# Tuning a Helical Minibinder Against an ABC-Type Xenobiotic Transporter

A surface that mixes charged, aromatic and aliphatic groups poses a difficult chemical problem. A binder must cover the nonpolar parts while finding partners for any polar groups that it takes away from water. Our site, on an ABC-type xenobiotic transporter, is such a surface: an acidic loop lies beside helices bearing aromatic and basic side chains.

Target sequence: MSGNLAIHADGLRKSYAGPGGEVEAVRGLGLSVEKGEFFGLLGPNGAGKSTTIGMLTTMVRPTAGRAEVCGLDVAADAVAVKRRIGVVAQDNTLDIELTVAENLEFRGRYFGLGRRDARARSQALLGLFGLTDRARARVFELSGGQLKRVMIARALVHAPDVLFLDEPTAGLDPQSRIHLWDILRGLQSEGQTILLTTHYMEEAETLCDRLAVIDHGRVLACDSVKALRESIGAETVVTLVYEGGTFDLAAVRAMARADRVEAADGQVRVFAKDADGVLSDLVALAAKAGLTVVDASQISPSLETVFLTLTGREFRE

Starting binder, 64 residues: MTEKEKKLAYNIKNLRIELANFKEFGELFGNDKTPLGKEIMRDLTPSFKKRIAKLAKRVIKSAQ

Backbone model:
Amino acid sequence: MSGNLAIHADGLRKSYAGPGGEVEAVRGLGLSVEKGEFFGLLGPNGAGKSTTIGMLTTMVRPTAGRAEVCGLDVAADAVAVKRRIGVVAQDNTLDIELTVAENLEFRGRYFGLGRRDARARSQALLGLFGLTDRARARVFELSGGQLKRVMIARALVHAPDVLFLDEPTAGLDPQSRIHLWDILRGLQSEGQTILLTTHYMEEAETLCDRLAVIDHGRVLACDSVKALRESIGAETVVTLVYEGGTFDLAAVRAMARADRVEAADGQVRVFAKDADGVLSDLVALAAKAGLTVVDASQISPSLETVFLTLTGREFRE
Amino acid sequence: MTEKEKKLAYNIKNLRIELANFKEFGELFGNDKTPLGKEIMRDLTPSFKKRIAKLAKRVIKSAQ
């Protein structure tokens, strides 16, 4: 495995026995995640996300294919893999007989920290996650957002090489979701490798460096959000509303990234597959022409459009 | 589900969580013969057993 890869899967398969015969949940999945990358698995419920994360975290045995985490085979080296990863399940996994602080301290001891070090590590993580005031709380006293933050903090106690998050914001209110996103971005900015599963398009767009679009147990596409949009030919629409004269449309059409230009009374619209700099260029052209900019907007295609284009059907959340 | 059934299900879920954690603990440290691994086994096994016993009692009580 490349020294820069945190995760590598090749031809990964999982089948289950069922009443109607064998059901293939994952059908030859390949992916690679680099160290320090925030990577997403995006797809509808039932697409194979949970089974994939289960195989990568050693909870599900592959039927065929191979996967490595930190250069360790998930099937042959399961114990060694478990020591190198943190896993945050969708449902609660905290011990309800322990306080918040005790859940973290016990986990530190579990991974070989001495008593003093486990306590110090736990206190630092509670501070980082804004949970210091909740250290003595019981699990049932936590809000859903607090519960998730404690679960993530506990998964970090042993300083894992890779953090796995299974639907981390499912069921959270919008403010709690945004708060958790800020924490996750902070972890990534410090070099934490993260693999996240989600069926929320905005979550994938907001957090991930790259993502794999998964459906029916297969990876349909894998790239950055920007590259995925570009691959389907979807265009961003940049609109400038102005007063005080006539816009030079020849100059607008001469812009390198203006794929198509429409003009109406007091408005110009630029359609661009790559809209970087288009709005600022339009504003500069307006200023040069002595026009007053009244309004501006930029509308980009969504990952829902990408999914529909790849599958021919709507994304169901 | 009735409230009684919800409480039973909640208690069963939490017992299952700690049983799975204890199984994983045994997988990680059951054959670790280093001094640190032995210390971890000695220190934490009683805590696991005590907490699992408490959870089992909750299940029994909620099932009455």
């Amino acid at each position: 495995m490349s020294g820069n890869l945190a995760i590598h899967a090749d031809g990964l398969r999982k089948s289950y026995a069922g009443p109607g015969g064998e059901v293939e949940a994952v059908r030859g999945l390949g992916l690679s995640v680099e160290k320090g990358e925030f990577f997403g698995l995006l797809g509808p419920n039932g697409a194979g996300k949970s089974t994939t994360i289960g195989m990568l975290t050693t909870m599900v045995r592959p039927t065929a294919g191979r996967a490595e985490v930190c250069g360790l085979d998930v099937a042959a080296d399961a114990v060694a893999v478990k020591r190198r990863i943190g896993v945050v399940a969708q449902d609660n996994t905290l011990d309800i007989e322990l306080t918040v602080a005790e859940n973290l301290e016990f986990r530190g001891r579990y991974f070989g920290l001495g008593r003093r070090d486990a306590r110090a590590r736990s206190q630092a993580l509670l501070g980082l996650f804004g949970l210091t005031d909740r250290a003595r709380a019981r699990v049932f006293e936590l809000s859903g957002g607090q519960l998730k933050r404690v679960m993530i903090a506990r998964a970090l106690v042993h300083a894992p090489d890779v953090l796995f998050l299974d639907e981390p914001t499912a069921g959270l209110d919008p403010q709690s979701r945004i708060h958790l996103w800020d924490i996750l971005r902070g972890l990534q900015s410090e070099g934490q490798t993260i693999l996240l599963t989600t069926h929320y398009m905005e979550e994938a767009e907001t957090l991930c460096d790259r993502l794999a679009v998964i459906d029916h147990g297969r990876v349909l596409a894998c790239d950055s959000v920007k590259a995925l949009r570009e691959s389907i030919g979807a265009e961003t629409v940049v609109t400038l509303v102005y007063e005080g004269g006539t816009f030079d449309l020849a100059a607008v059409r001469a812009m390198a990234r203006a794929d198509r230009v429409e003009a109406a009374d007091g408005q110009v619209r630029v359609f661009a597959k790559d809209a970087d700099g288009v709005l600022s260029d339009l504003v500069a052209l307006a200023a040069k022409a002595g026009l007053t900019v009244v309004d501006a907007s930029q509308i980009s295609p969504s990952l829902e459009t990408v999914f529909l284009t790849l599958t021919g059907r709507e994304f169901r959340e | 589900m009735t409230e009684k059934e919800k409480k039973l299900a909640y208690n069963i879920k939490n017992l299952r969580i700690e049983l799975a954690n204890f199984k994983e603990f045994g997988e990680l440290f059951g054959n670790d013969k280093t001094p640190l691994g032995k210390e971890i086994m000695r220190d934490l096994t009683p805590s696991f057993k005590k907490r699992i016993a408490k959870l089992a009692k909750r299940v029994i009580k909620s099932a009455q």

The binder uses two helices to meet the target. Its first helix reaches the loop around Thr93, Asp95 and Ile96, along with Lys82 and Tyr110. Its second meets Phe106, Arg109, Tyr110 and the stretch from Asp95 to Leu98.

Every structure and binding outcome here is computed, and none comes from measurement. Each mutant is built on the best design so far, called the current lead, and compared with it.

## Ile17 to Lys

Ile17, on the binder's first helix, rests against the target's Thr93. Predicted affinity after its replacement by Lys stands far below that of the current lead, here the starting design.

The model cannot place this mutant reliably on the target. A compact nonpolar side chain probably suits the threonine better than a long one whose charge is costly to shield from water.

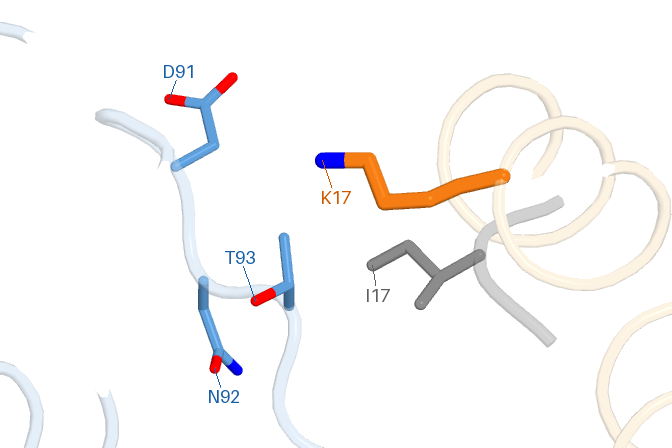
Ile17 to Lys near Asp91, Asn92 and Thr93, with the old side chain in gray, the new one in orange and the target's residues in blue. In every panel, a dashed line is a polar contact in that particular model; the discussion ignores those that don't recur across predictions.

## Glu24 to Val

The binder's Glu24, also on the first helix, lies against the target's Tyr110 and hydrogen-bonds to it. We change it to Val, and the predicted result is a steep decline in binding.

No dependable bound structure emerges. Valine is short and cannot accept a side-chain hydrogen bond, so it plausibly leaves the tyrosine without a partner.

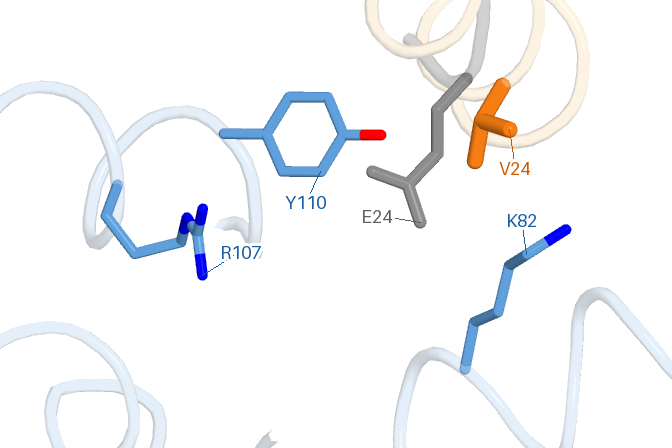
Glu24 to Val, shown with the target's Lys82, Arg107 and Tyr110.

## Leu44 to Val

On the binder's second helix, Leu44 touches the target's Phe106, Arg109 and Tyr110. Replacing it with Val is expected to leave binding about where it is.

Val44 only grazes Arg109. Elsewhere, the binder's Phe29 gains contact with Phe111 and its Lys54 forms a salt bridge with Glu97, which may offset the loss. The replacement is not kept.

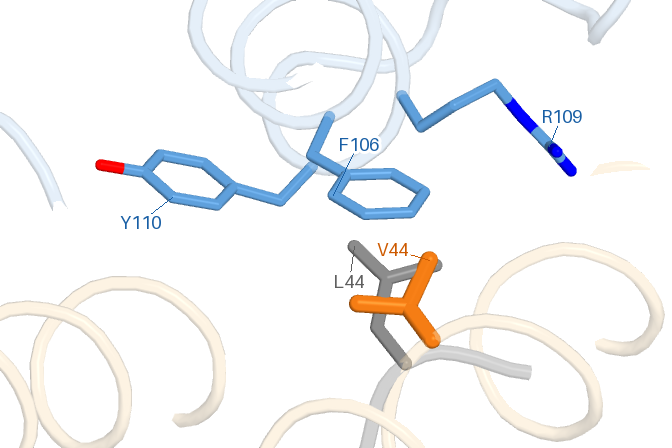
Leu44 to Val beside the target's Phe106, Arg109 and Tyr110.

## Glu18 to Gln

Glu18 of the first helix sits against the target's Asp95, bringing two negative charges close together. Compared with the current lead, the Gln mutant is computed to bind better.

Gln18 keeps the contact with Asp95. An amide has nearly the shape of a carboxylate without its charge, so relief of repulsion is the likely explanation. This mutant becomes the current lead.

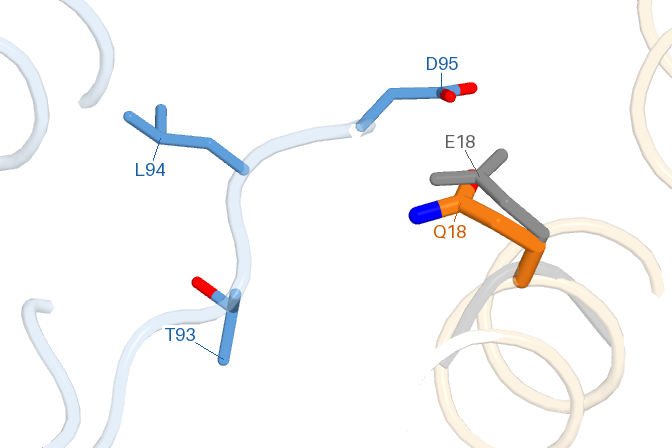
Glu18 to Gln, shown with the target's Thr93, Leu94 and Asp95.

## Ser47 to Leu

Ser47, on the second helix, just brushes the target's Phe106. In this binder, replacing it with Leu sharply reduces predicted binding.

The mutant has no trustworthy docked arrangement. Leucine is often a good partner for phenylalanine, but the binder's Leu44, Phe48 and Arg51 already touch this ring, and there may be no room for more bulk.

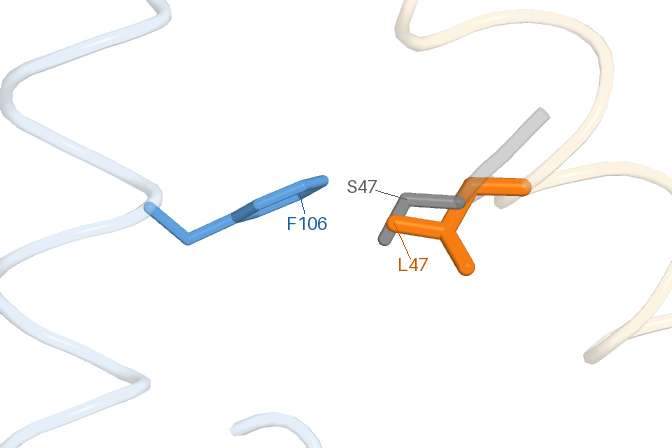
Ser47 to Leu next to the target's Phe106.

## Tyr10 to Gln and Leu36 to Ile

Tyr10 on the binder's first helix lies against the target's Ile96, while Leu36 on the second makes glancing contact with Gly112. In the mutant with Gln10 and Ile36, the modelled hold on the target is weaker.

Neither new residue keeps a consistent contact. Losing the aromatic cover over Ile96 could account for the decline, but the two replacements cannot be judged separately. Both are dropped.

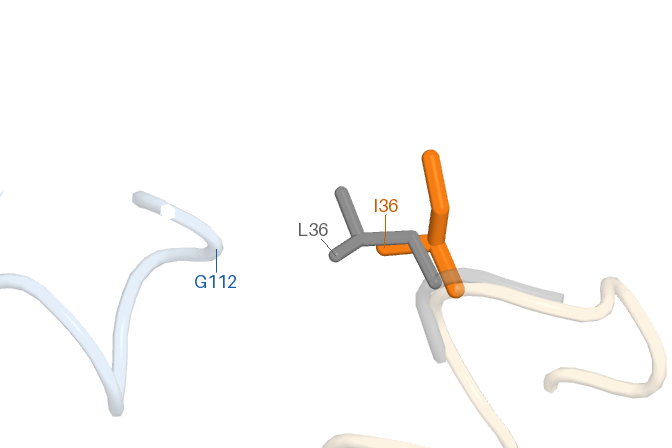
Leu36 to Ile near the target's Gly112.

## Glu24 to Lys

In the current lead, the binder's Glu24 touches the target's Lys82 as well as hydrogen-bonding to Tyr110. Predicted affinity after replacement by Lys stands far below that of the lead.

The binder's placement becomes uncertain. Lysine would put a positive charge near Lys82, but neutral valine also fares badly here. The shared explanation is probably loss of the carboxylate that accepts the bond from Tyr110.

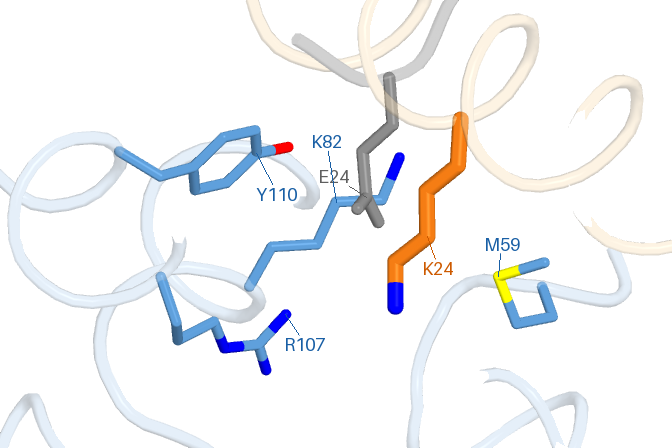
Glu24 to Lys among the target's Met59, Lys82, Arg107 and Tyr110.

## Arg51 to Met

Arg51 of the second helix contacts the target's Asp95, Glu97, Leu98 and Phe106, and forms a salt bridge with Asp95. We change it to Met, and the computed outcome is a large decline in binding.

The prediction does not settle on a credible complex. Methionine can imitate the hydrocarbon stem of arginine, but it lacks the positive tip that this acidic loop seems to need.

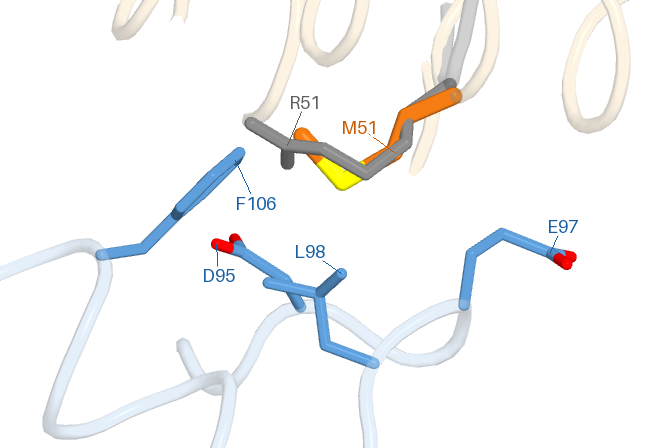
Arg51 to Met, shown with the target's Asp95, Glu97, Leu98 and Phe106.

## Leu28 to Lys and Phe29 to Ile

These neighbors on the binder's first helix both touch the target's Tyr110. Leu28 also contacts Arg83, with which it shares a backbone hydrogen bond. Replacing them with Lys and Ile is expected to weaken binding greatly.

The model offers no reliable bound geometry. Lys28 would bring positive charge toward Arg83, and Ile29 removes a ring from beside Tyr110. Either change, or both, could be responsible.

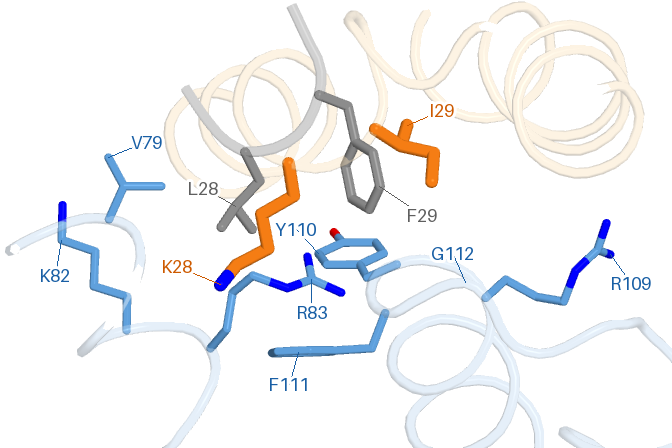
Leu28 to Lys and Phe29 to Ile, with target residues including Val79, Lys82, Arg83, Tyr110 and Phe111.

## Lys13 to Asn

Lys13, on the first helix, lightly touches the target's Asp91 and Asn92. Against the current lead, the Asn mutant is computed to bind less well.

Asn13 makes no lasting contact with the target. Charges attract over a distance, so even a loosely placed lysine may benefit from Asp91 in a way that a short, neutral amide cannot.

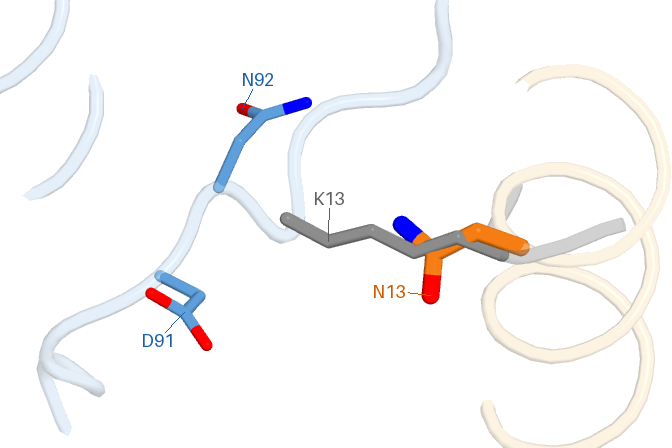
Lys13 to Asn near the target's Asp91 and Asn92.

## Arg51 to Trp

The binder's Arg51, as we have seen, pairs with the target's Asp95 while lying along Glu97, Leu98 and Phe106. In this binder, replacing it with Trp severely reduces predicted binding.

No convincing binding mode is found. Neither flexible methionine nor aromatic tryptophan substitutes for arginine, which suggests that the missing charge is the common problem. The bulky ring may add a poor fit.

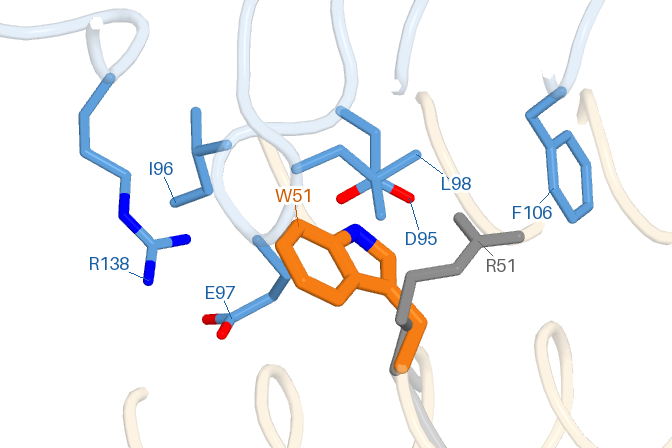
Arg51 to Trp, with the mutant laid onto the earlier design's pose near the target's Asp95, Ile96, Glu97, Leu98, Phe106 and Arg138.

## Asn14 to Val and Asn21 to Tyr

On the first helix, Asn14 rests against the target's Ile96, and Asn21 has only faint contact with Thr93 and Tyr110. In the mutant with Val14 and Tyr21, the predicted hold on the target is essentially unchanged.

The binder shifts, however. Val14 meets Ile96 and Phe140, and Tyr21 lies along Thr93, Leu94 and Asp95. The binder's Tyr10 and Lys13 reach Phe140, and Ile17 moves from Thr93 to Ile96, while Tyr10 leaves Ile96 and Gln18 leaves Asp95. Gains and losses appear to cancel, and the current lead stays.

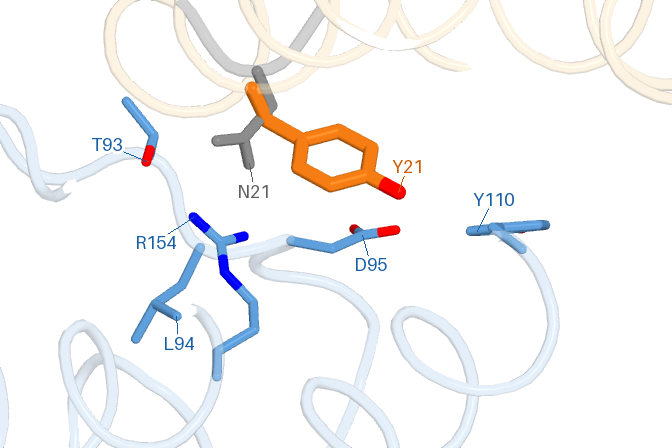
Asn21 to Tyr, with the old binder laid onto the new pose near the target's Thr93, Leu94, Asp95, Tyr110 and Arg154.

## Arg16 to Glu and Asn21 to Tyr

Arg16 on the first helix has no regular target contact, and Asn21 only skims the target's Thr93 and Tyr110. Predicted affinity with Glu16 and Tyr21 stands far above that of the current lead.

Tyr21 now lies against Arg107 and Tyr110 and makes a backbone hydrogen bond with the latter. The binder's Glu24 gains a salt bridge with Lys82, Phe29 reaches Gly112, and Ile40 meets Arg109. Glu16 stays clear of the target.

The tyrosine plausibly fills space that asparagine leaves open, but it brings no gain when paired with Val14. Glu16 may contribute through overall charge or helix stability, so credit belongs to the pair. Both are carried into the new lead.

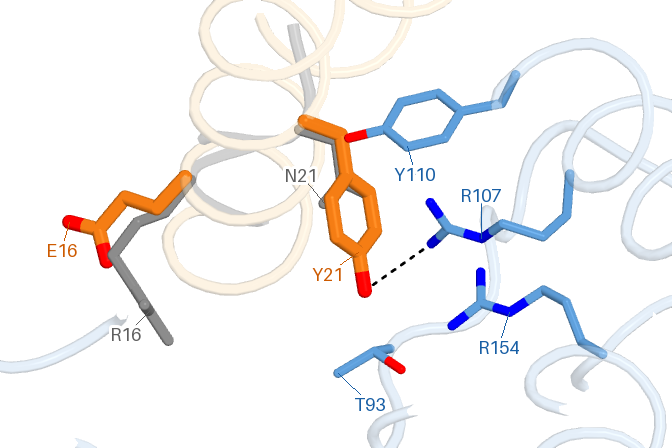
Asn21 to Tyr and Arg16 to Glu, shown with the target's Thr93, Arg107, Tyr110 and Arg154.

## Phe29 to His

The binder's Phe29 now touches the target's Tyr110 and Gly112. We change it to His, and the predicted outcome is an improvement in binding.

His29 hydrogen-bonds to the backbone of Tyr110. Elsewhere, the binder's Tyr21 gains a hydrogen bond to Thr93, while Ile40 loses Arg109. Histidine keeps a flat ring and adds polar nitrogens, which probably suit the exposed backbone near the end of a target helix. This mutant becomes the current lead.

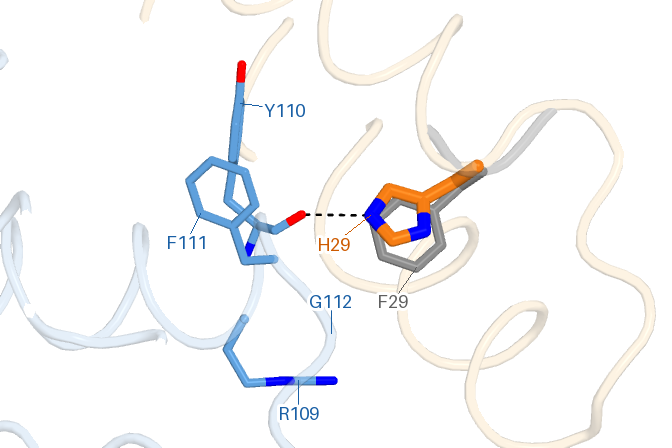
Phe29 to His beside the target's Arg109, Tyr110, Phe111 and Gly112.

## Tyr21 to His

The binder's Tyr21 lies against the target's Thr93, Arg107 and Tyr110. It hydrogen-bonds to Thr93 and Arg154 and has a backbone bond with Tyr110. Replacing it with His is expected to weaken binding.

Only the backbone bond survives. The smaller ring apparently cannot span the same distance, which supports a role for tyrosine's length and hydroxyl. Tyr21 stays.

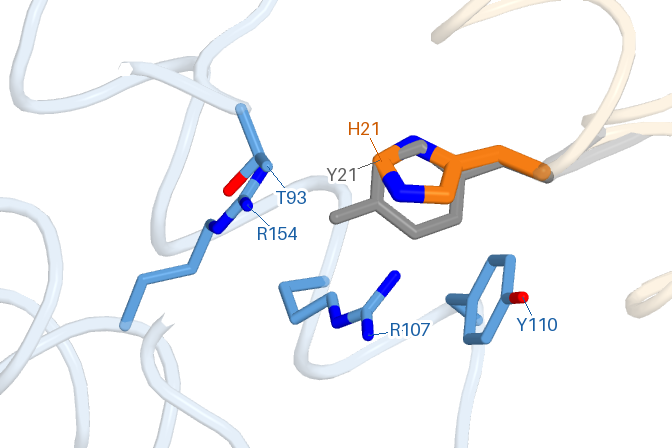
Tyr21 to His among the target's Thr93, Arg107, Tyr110 and Arg154.

## Gln18 to Leu and Ile52 to Phe

Gln18 on the first helix rests against the target's Asp95, while Ile52 on the second has no persistent target contact. Relative to the current lead, the mutant with Leu18 and Phe52 is computed to bind much more weakly.

Leu18 hardly reaches Asp95, and Phe52 remains off the target. The binder's Arg51 loses its packing against Asp95, and Glu39 loses salt bridges with Arg109 and Arg115. Leucine may be a poor neighbor for a carboxylate, or phenylalanine may disturb how the binder's helices fit together. The pair leaves this unresolved, and neither is kept.

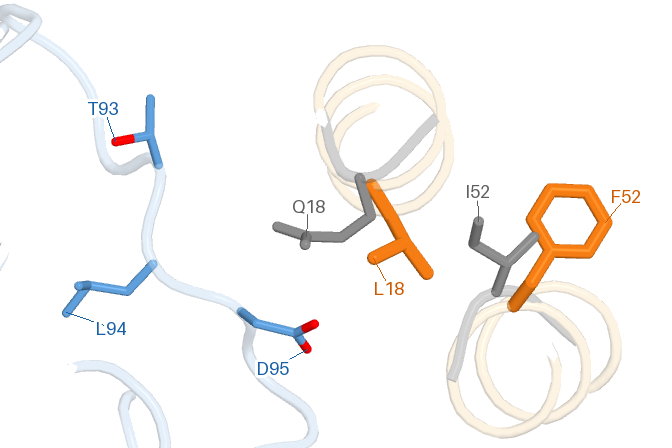
Gln18 to Leu and Ile52 to Phe, shown with the target's Thr93, Leu94 and Asp95.

## The resulting design

The best design carries Arg16 to Glu, Glu18 to Gln, Asn21 to Tyr and Phe29 to His. It is predicted to bind far better than the starting binder, and its interface is modelled with confidence.

Final sequence: MTEKEKKLAYNIKNLEIQLAYFKEFGELHGNDKTPLGKEIMRDLTPSFKKRIAKLAKRVIKSAQ

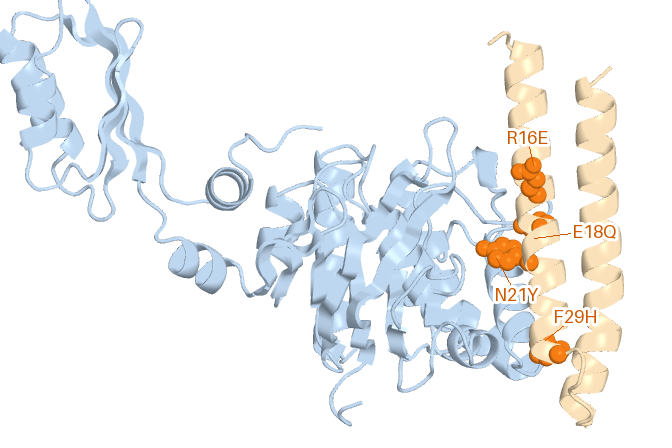
The whole final complex, with the target in pale blue, the binder in pale orange and the side chains that differ from the start as orange spheres.

## What this target wants from a binder

The predictions favor surrounding the target's Tyr110 with both nonpolar surface and hydrogen-bond partners. The binder's Phe25, Leu28, Leu44 and Phe48 supply the surface, although position 44 tolerates valine. Glutamate at 24 bonds to Tyr110, histidine at 29 engages its backbone, and tyrosine at 21 reaches onward to Thr93 and Arg154.

Along the target's acidic loop, the predictions favor arginine at binder position 51, lysine at 13, a neutral amide at 18 and nonpolar isoleucine at 17, with Tyr10 and Leu55 covering Ile96. Complementary charges complete the modelled interface: the binder's Glu27 pairs with Lys82, Glu39 and Asp43 with Arg109 and Arg115, and Arg58 with Glu97.

They disfavor an acid facing Asp95, lysine at 17, a bulky leucine at 47, a shorter ring at 21, and giving up the charged side chains at 13, 24 or 51. On this surface, the computed preference is for side chains that match their neighbors in charge, reach and hydrogen bonding, and added hydrophobicity is no substitute for that match.